Interviewer: What surface does this nanobody cover on its target, a DUF3888 domain-containing protein from Paenibacillus lycopersici?

The target sequence: MLLLLLLPHMEHELAKGYADVLKSPPMLYPYYVDVVNTERLNGFRGFSLRIVLDAVPTVGPHIAVGEDKFTFDISPIADVKLVRYEHVKGPDPSSFPPNYKDLLK

The starting nanobody: QVQLQESGGGLVQAGGSLRLSCAASGRDRMILAYGWFRQAPGKEREFVAAIPRRGSRTKYVDSVKGRFTISRDNSKNTVYLEMNSLKPEDTAVYYCGAAKIDGDLYIPPSEVQYWGQGTQVTVSS

Backbone model:
């Protein structure tokens, strides 16, 4: 449920972050997203939720292109704020599946 | 980086069973699938079976369907190959491989990112 609220925000950042290296924006599937941490924050309108996500975006037939971490704050009324986006790694053209290298710029 | 270590090989009579284990250590979040491969003397390494990191799909080469079962235990970072009804034609060095693609789960050896060292399986007639 909560991940469905966050996916559009994550995909927006990934489309920007990968624009120079991929011919098309990567896809993000919920089963390749892990919740690394959750934290309750006392906020102005009650408490907020801070959630840290570790995601593996893919292209084509589920080919991993990277690892990216996201930190979101979510208000009690479901306002979503991206606190931090970290591109951890990838893609590495030299280790990319040979039959699919045409998916890279 | 990921390191893969196979175990469980050995000598067995035709019709017998063996269970291979592939222990993964290290970390690479981009690995989406694991597979078993084998190489008989004088032949190229061939795909045997694959399982994705997530989900319940599996894929087998036709010659082992119904006899071999691939599985995983994520709590132990271990992938297994349960081999039943073994035949002399199954004799080979068996390798575990890890790949950045889960596609249709057929993984050619050229798409494997990390290999184990191999374990010998010998099936006597």
């Amino acid at each position: 449920m909560l991940l469905l609220l966050l996916l559009p925000h994550m995909e927006h950042e990934l489309a920007k972050g990968y624009a120079d290296v991929l011919k098309s924006p990567p896809m993000l599937y919920p089963y390749y997203v892990d919740v690394v941490n959750t934290e309750r924050l006392n906020g102005f309108r009650g408490f907020s939720l801070r959630i840290v996500l570790d995601a593996v975006p893919t292209v084509g037939p589920h080919i991993a292109v990277g690892e990216d971490k996201f930190t979101f704050d979510i208000s009690p009324i479901a306002d979503v704020k991206l606190v931090r986006y970290e591109h951890v790694k990838g893609p590495d053209p030299s280790s990319f599946p040979p039959n699919y290298k045409d998916l890279l710029k | 980086q990921v390191q893969l270590q196979e175990s469980g090989g050995g000598l067995v009579q035709a019709g017998g069973s063996l269970r291979l284990s592939c222990a993964a250590s290290g970390r690479d979040r981009m690995i989406l699938a694991y597979g078993w491969f084998r190489q008989a003397p004088g032949k190229e390494r061939e795909f045997v079976a694959a399982i994705p990191r997530r989900g319940s799909r599996t894929k087998y080469v036709d010659s082992v369907k119904g006899r071999f079962t691939i599985s995983r235990d994520n709590s132990k970072n271990t992938v297994y190959l349960e081999m039943n009804s073994l035949k002399p034609e199954d004799t080979a060095v068996y390798y575990c491989g890890a790949a950045k693609i889960d596609g249709d789960l057929y993984i050619p050896p050229s798409e494997v990112q990390y290999w184990g060292q191999g374990t010998q399986v010998t099936v006597s007639s």

Designer: It covers acidic strand residues D34, D54 and E67, and loops around Y32, P61 to G66, and P97. Numbering is sequential along each chain, not an antibody scheme. Every structure and effect on binding here comes from computation, not experiment.

Interviewer: What does the binder's R29→F do?

Designer: This CDR1 arginine forms salt bridges with target D34 and D54, hydrogen-bonds to the D54 backbone and lies against E67. The design is predicted to bind far worse. No reliable pose emerges, probably because phenylalanine offers the acidic patch neither charge nor hydrogen bonds.

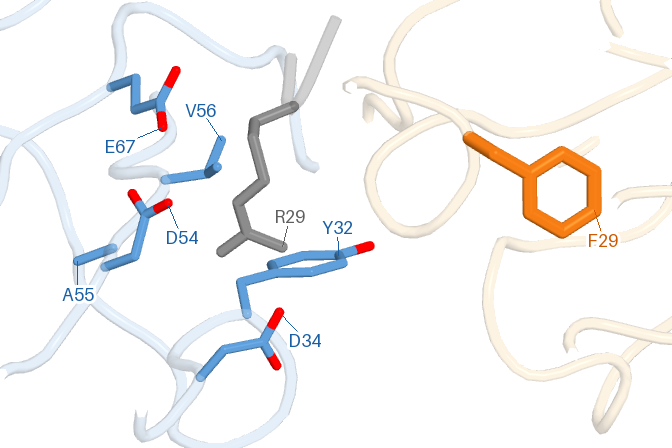
R29→F overlaid on the parent's pose near target D34, D54 and E67, with the old side chain gray, the new orange and target residues blue. Dashes in these pictures mark polar contacts in a single prediction; the description keeps to bonds found in a majority of the models.

Interviewer: And R29→H with I101→Y?

Designer: Besides that arginine, this replaces a CDR3 isoleucine resting on target I63 and Y100. The pair is expected to hurt. Histidine hydrogen-bonds to E67, and tyrosine meets P61, I63 and P97, but the salt bridges from binder positions 29 and 27 vanish. Lost charge pairing is a likely cause, though either swap could contribute.

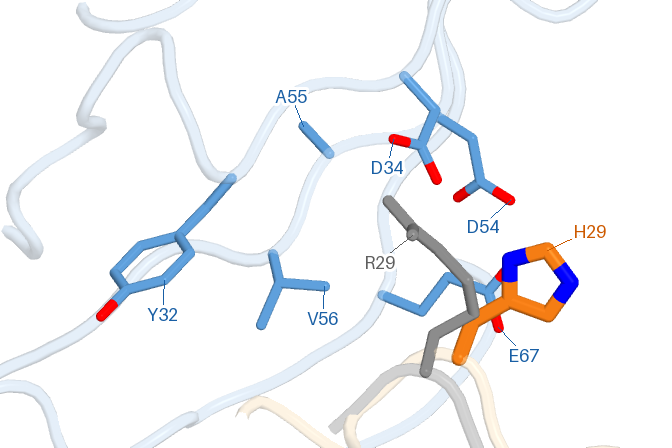
R29→H beside target D34, D54 and E67.

Interviewer: What about Q113→V in CDR3?

Designer: The glutamine only grazes target S95. With valine, the modelled interface improves, and this becomes the parent. Valine sits against S95, while binder I101 gains contact with target P97. A compact, nonpolar side chain may let the loop settle closer.

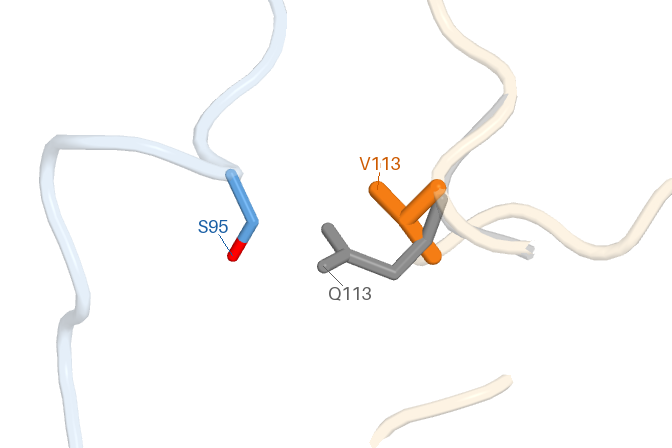
Q113→V beside target S95.

Interviewer: How do P52→A and K100→H fare together?

Designer: P52, in CDR2, has no lasting target contact. K100, in CDR3, hydrogen-bonds to target S95 and, backbone to backbone, to A64. The design is predicted to bind better, so both swaps carry forward. Histidine keeps only the backbone bond, alanine stays out of contact, and binder R54 now leans on target Y32. The contacts don't clearly explain the gain or assign credit.

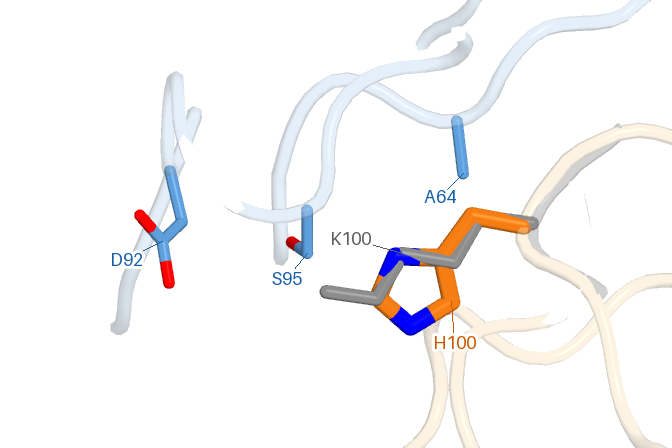
K100→H with target A64, D92 and S95.

Interviewer: What happens with R29→L and R54→Y?

Designer: R29 pairs with the acidic patch, while R54, in CDR2, touches target Y32 and forms a salt bridge with D34. The modelled interface deteriorates sharply, leaving no trustworthy pose. Losing R29 could suffice, as with phenylalanine, so this says little about the tyrosine.

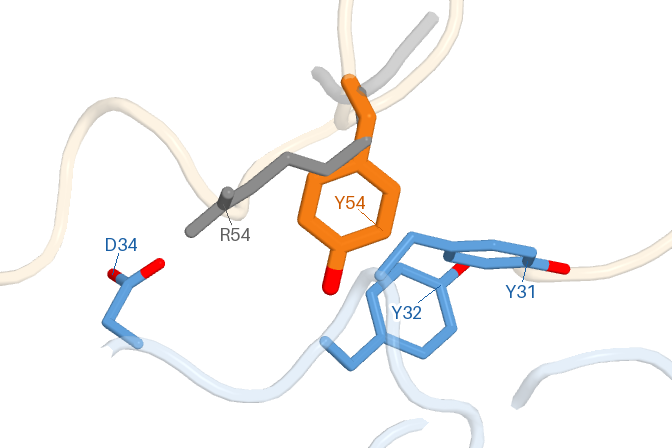
R54→Y overlaid on the parent's pose near target Y31, Y32 and D34.

Interviewer: And R54→K with D102→A?

Designer: Alongside that same arginine, this changes a CDR3 aspartate that hydrogen-bonds to target Y32 and H62. The combination is predicted to be neutral, and the parent stays. Lysine preserves the Y32 contact and D34 salt bridge, and alanine retains a backbone bond to H62. The aspartate's side-chain bonds may be dispensable.

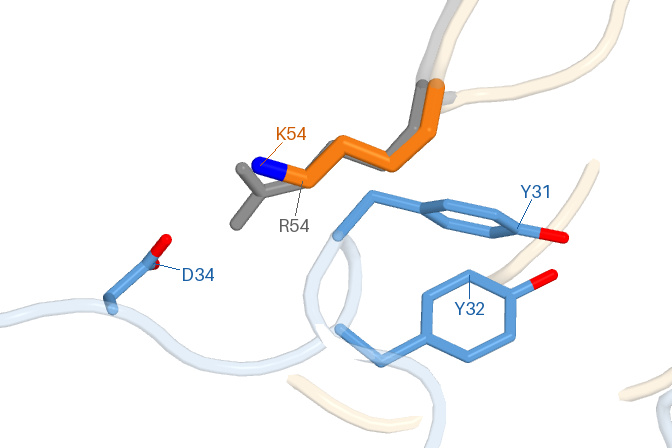
R54→K with target Y31, Y32 and D34.

Interviewer: What of L32→Y and S110→P?

Designer: Binder L32, in CDR1, nestles against target Y32 and A64, and S110, in CDR3, just brushes P98. These swaps are expected to hurt badly. Yet contacts grow: the new tyrosine also reaches V56, T58 and H62, and proline rests on P98. The ring may crowd its site, or proline may strain the loop.

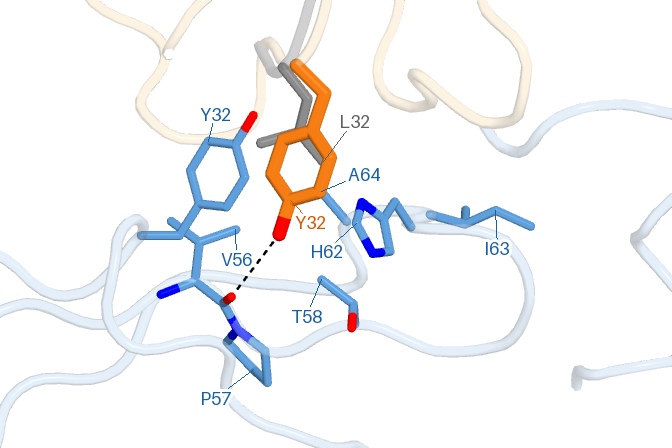
L32→Y among target Y32, V56, T58, H62 and A64.

Interviewer: How about E111→M?

Designer: This CDR3 glutamate lies against target P97. Methionine is predicted to be deleterious. It touches both F96 and P97, but binder I101 loses its contact with target Y100. The added hydrophobic contact may come at the cost of shifting its neighbors.

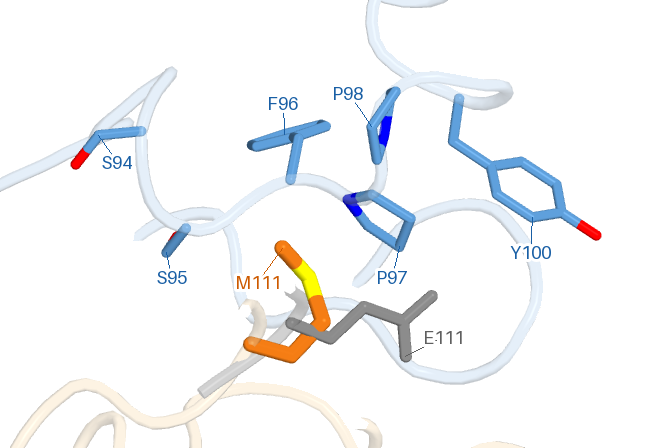
E111→M near target F96, P97 and Y100.

Interviewer: And S110→Y?

Designer: The serine hardly reaches target P98. Tyrosine is predicted to bind about as well, so the parent is unchanged. It covers P98 and hydrogen-bonds to N99, while binder R29 loses packing against D34, and E111 against P97. Gains and losses may cancel.

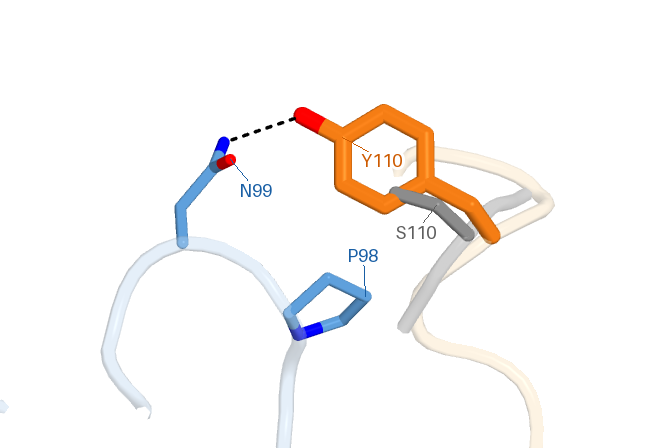
S110→Y beside target P98 and N99.

Interviewer: What do R27→T and I101→G do?

Designer: R27, in CDR1, forms salt bridges with target D54 and E67, though it is also near the positive K69. I101 touches target I63, P97 and Y100. Predicted binding is much worse. Threonine makes no stable contact, and glycine only skims H62 and I63. R29 picks up a salt bridge to E67, but that apparently cannot offset losing both charge pairing and hydrophobic packing.

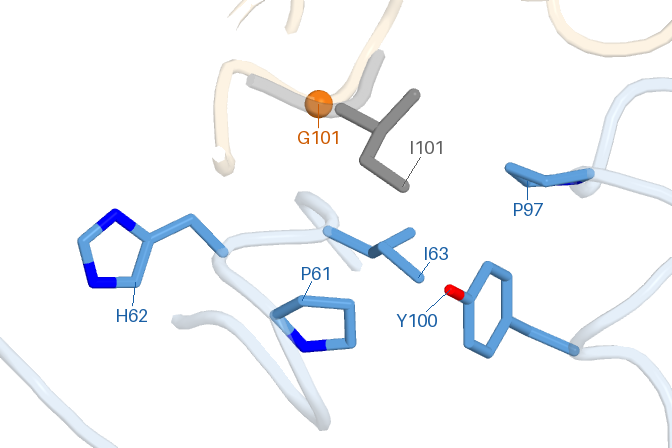
I101→G near target H62, I63, P97 and Y100.

Interviewer: What about R29→W with D102→V?

Designer: R29 bridges to target D34 and D54, and D102 bonds to Y32 and H62. The pair is predicted to be strongly deleterious. The binder has no dependable pose. Another uncharged ring at the acidic patch is the likelier culprit, although valine isn't tested separately.

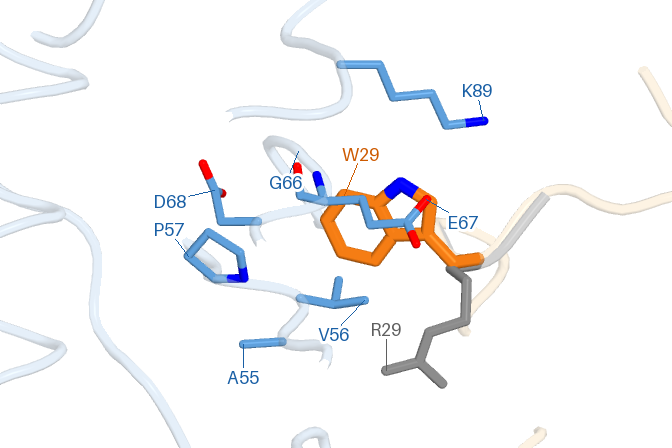
R29→W overlaid on the parent's pose near target V56, E67 and D68.

Interviewer: And H100→V?

Designer: The binder's histidine shares a backbone hydrogen bond with target A64. The modelled interface is essentially unchanged, and histidine stays. Valine keeps that bond and adds contact with P97. Lysine makes the bond too, suggesting that this position works mainly through its backbone.

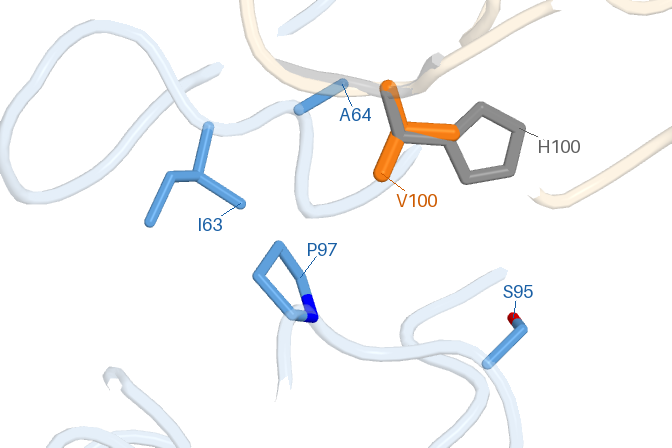
H100→V with target A64, S95 and P97.

Interviewer: How do L32→I and D102→N compare with the parent?

Designer: The leucine touches target Y32 and A64, and the aspartate bonds to Y32 and H62. This design is predicted to bind worse. Isoleucine trades A64 for H62, while asparagine keeps the Y32 and backbone bonds but drops the side-chain bond to H62. Since alanine seems tolerated at 102, the altered branching at 32 may matter more.

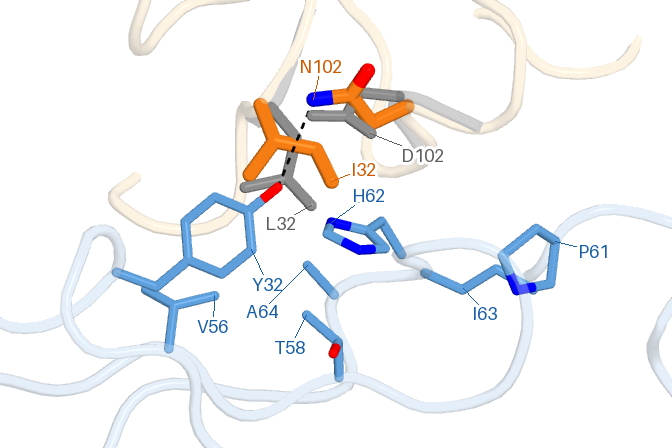
L32→I and D102→N near target Y32, H62 and A64.

Interviewer: What does R54→K do alone?

Designer: The arginine contacts target Y32 and pairs with D34. The swap is expected to make little difference and isn't kept. Lysine reproduces both interactions and also touches Y31. This suggests that D102→A is roughly neutral as well in the earlier lysine design.

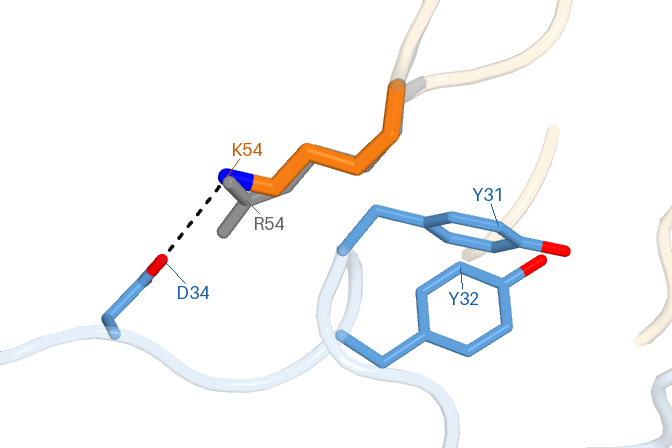
R54→K beside target Y31, Y32 and D34.

Interviewer: And R54→Y with D102→A?

Designer: Again, the arginine meets target Y32 and D34, and the aspartate meets Y32 and H62. The pair is predicted to be beneficial and becomes the parent. Tyrosine gives up the salt bridge and lies against Y31 and Y32, while alanine keeps the H62 backbone bond. The lysine design with the same alanine shows no gain, so aromatic packing probably supplies the benefit, though it may depend on that alanine.

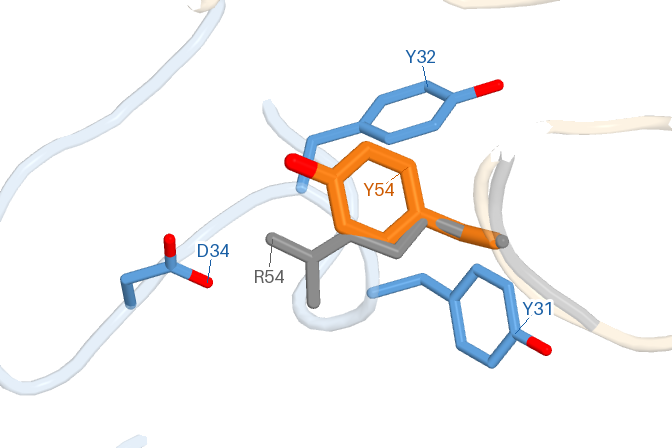
R54→Y beside target Y31, Y32 and D34.

Interviewer: What about R29→D with E111→L?

Designer: R29 holds its salt bridges to target D34 and D54 and bonds to the backbones of Y32 and D54. E111 rests on P97. The modelled interface deteriorates severely. Aspartate puts negative charge beside D54 and E67, and binder R27 loses its E67 bridge. Leucine still touches P97, but binder I101 loses target Y100, as it does with methionine. Repulsion is probably the main problem.

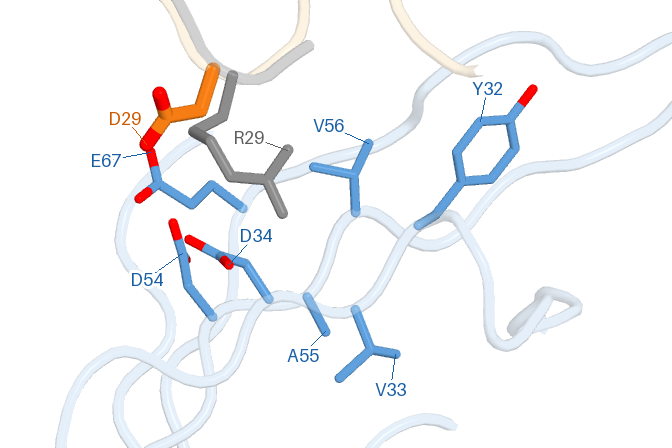
R29→D near target D34, D54 and E67.

Interviewer: Which design comes out best overall?

Designer: The one carrying P52→A, R54→Y, K100→H, D102→A and Q113→V. It is predicted to bind far better than the starting nanobody, with a confidently modelled interface.

Its sequence: QVQLQESGGGLVQAGGSLRLSCAASGRDRMILAYGWFRQAPGKEREFVAAIARYGSRTKYVDSVKGRFTISRDNSKNTVYLEMNSLKPEDTAVYYCGAAHIAGDLYIPPSEVVYWGQGTQVTVSS

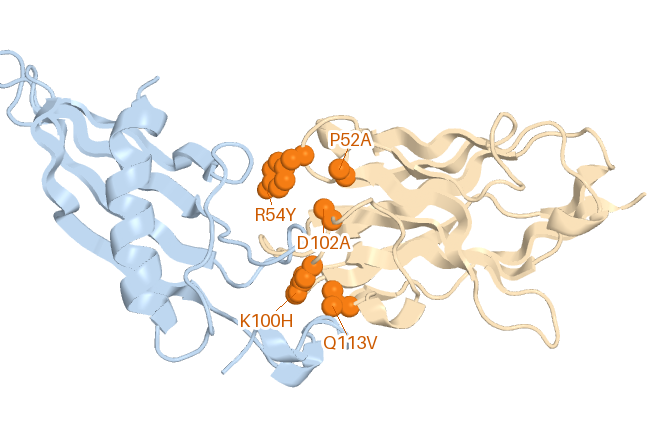
The whole final complex, with the target pale blue, the binder pale orange and side chains that differ from the start as orange spheres.

Interviewer: So what does this target want from a binder?

Designer: The predictions favor positive charge at its acidic patch, above all binder R29 against target D34 and D54, supported by R27 against D54 and E67. Every design replacing R29 is predicted to bind worse. Nearby, binder D28 pairs with target K89 and M30 lies along A64 to G66, though neither is varied.

Elsewhere they favor well-fitted packing: binder L32 on target Y32 and A64, tyrosine at 54 on Y31 and Y32, I101 on I63, P97 and Y100, and valine at 113 on S95. Binder positions 100, 102 and 103 make backbone bonds to target A64, H62 and P61, with some side-chain freedom at 100 and 102.

They argue against uncharged or acidic residues at 29 and against replacing E111 with a hydrophobic side chain. Reshaping L32 or stripping R27 and I101 also looks risky, though that evidence comes from paired swaps. Extra contacts alone don't ensure better predicted binding.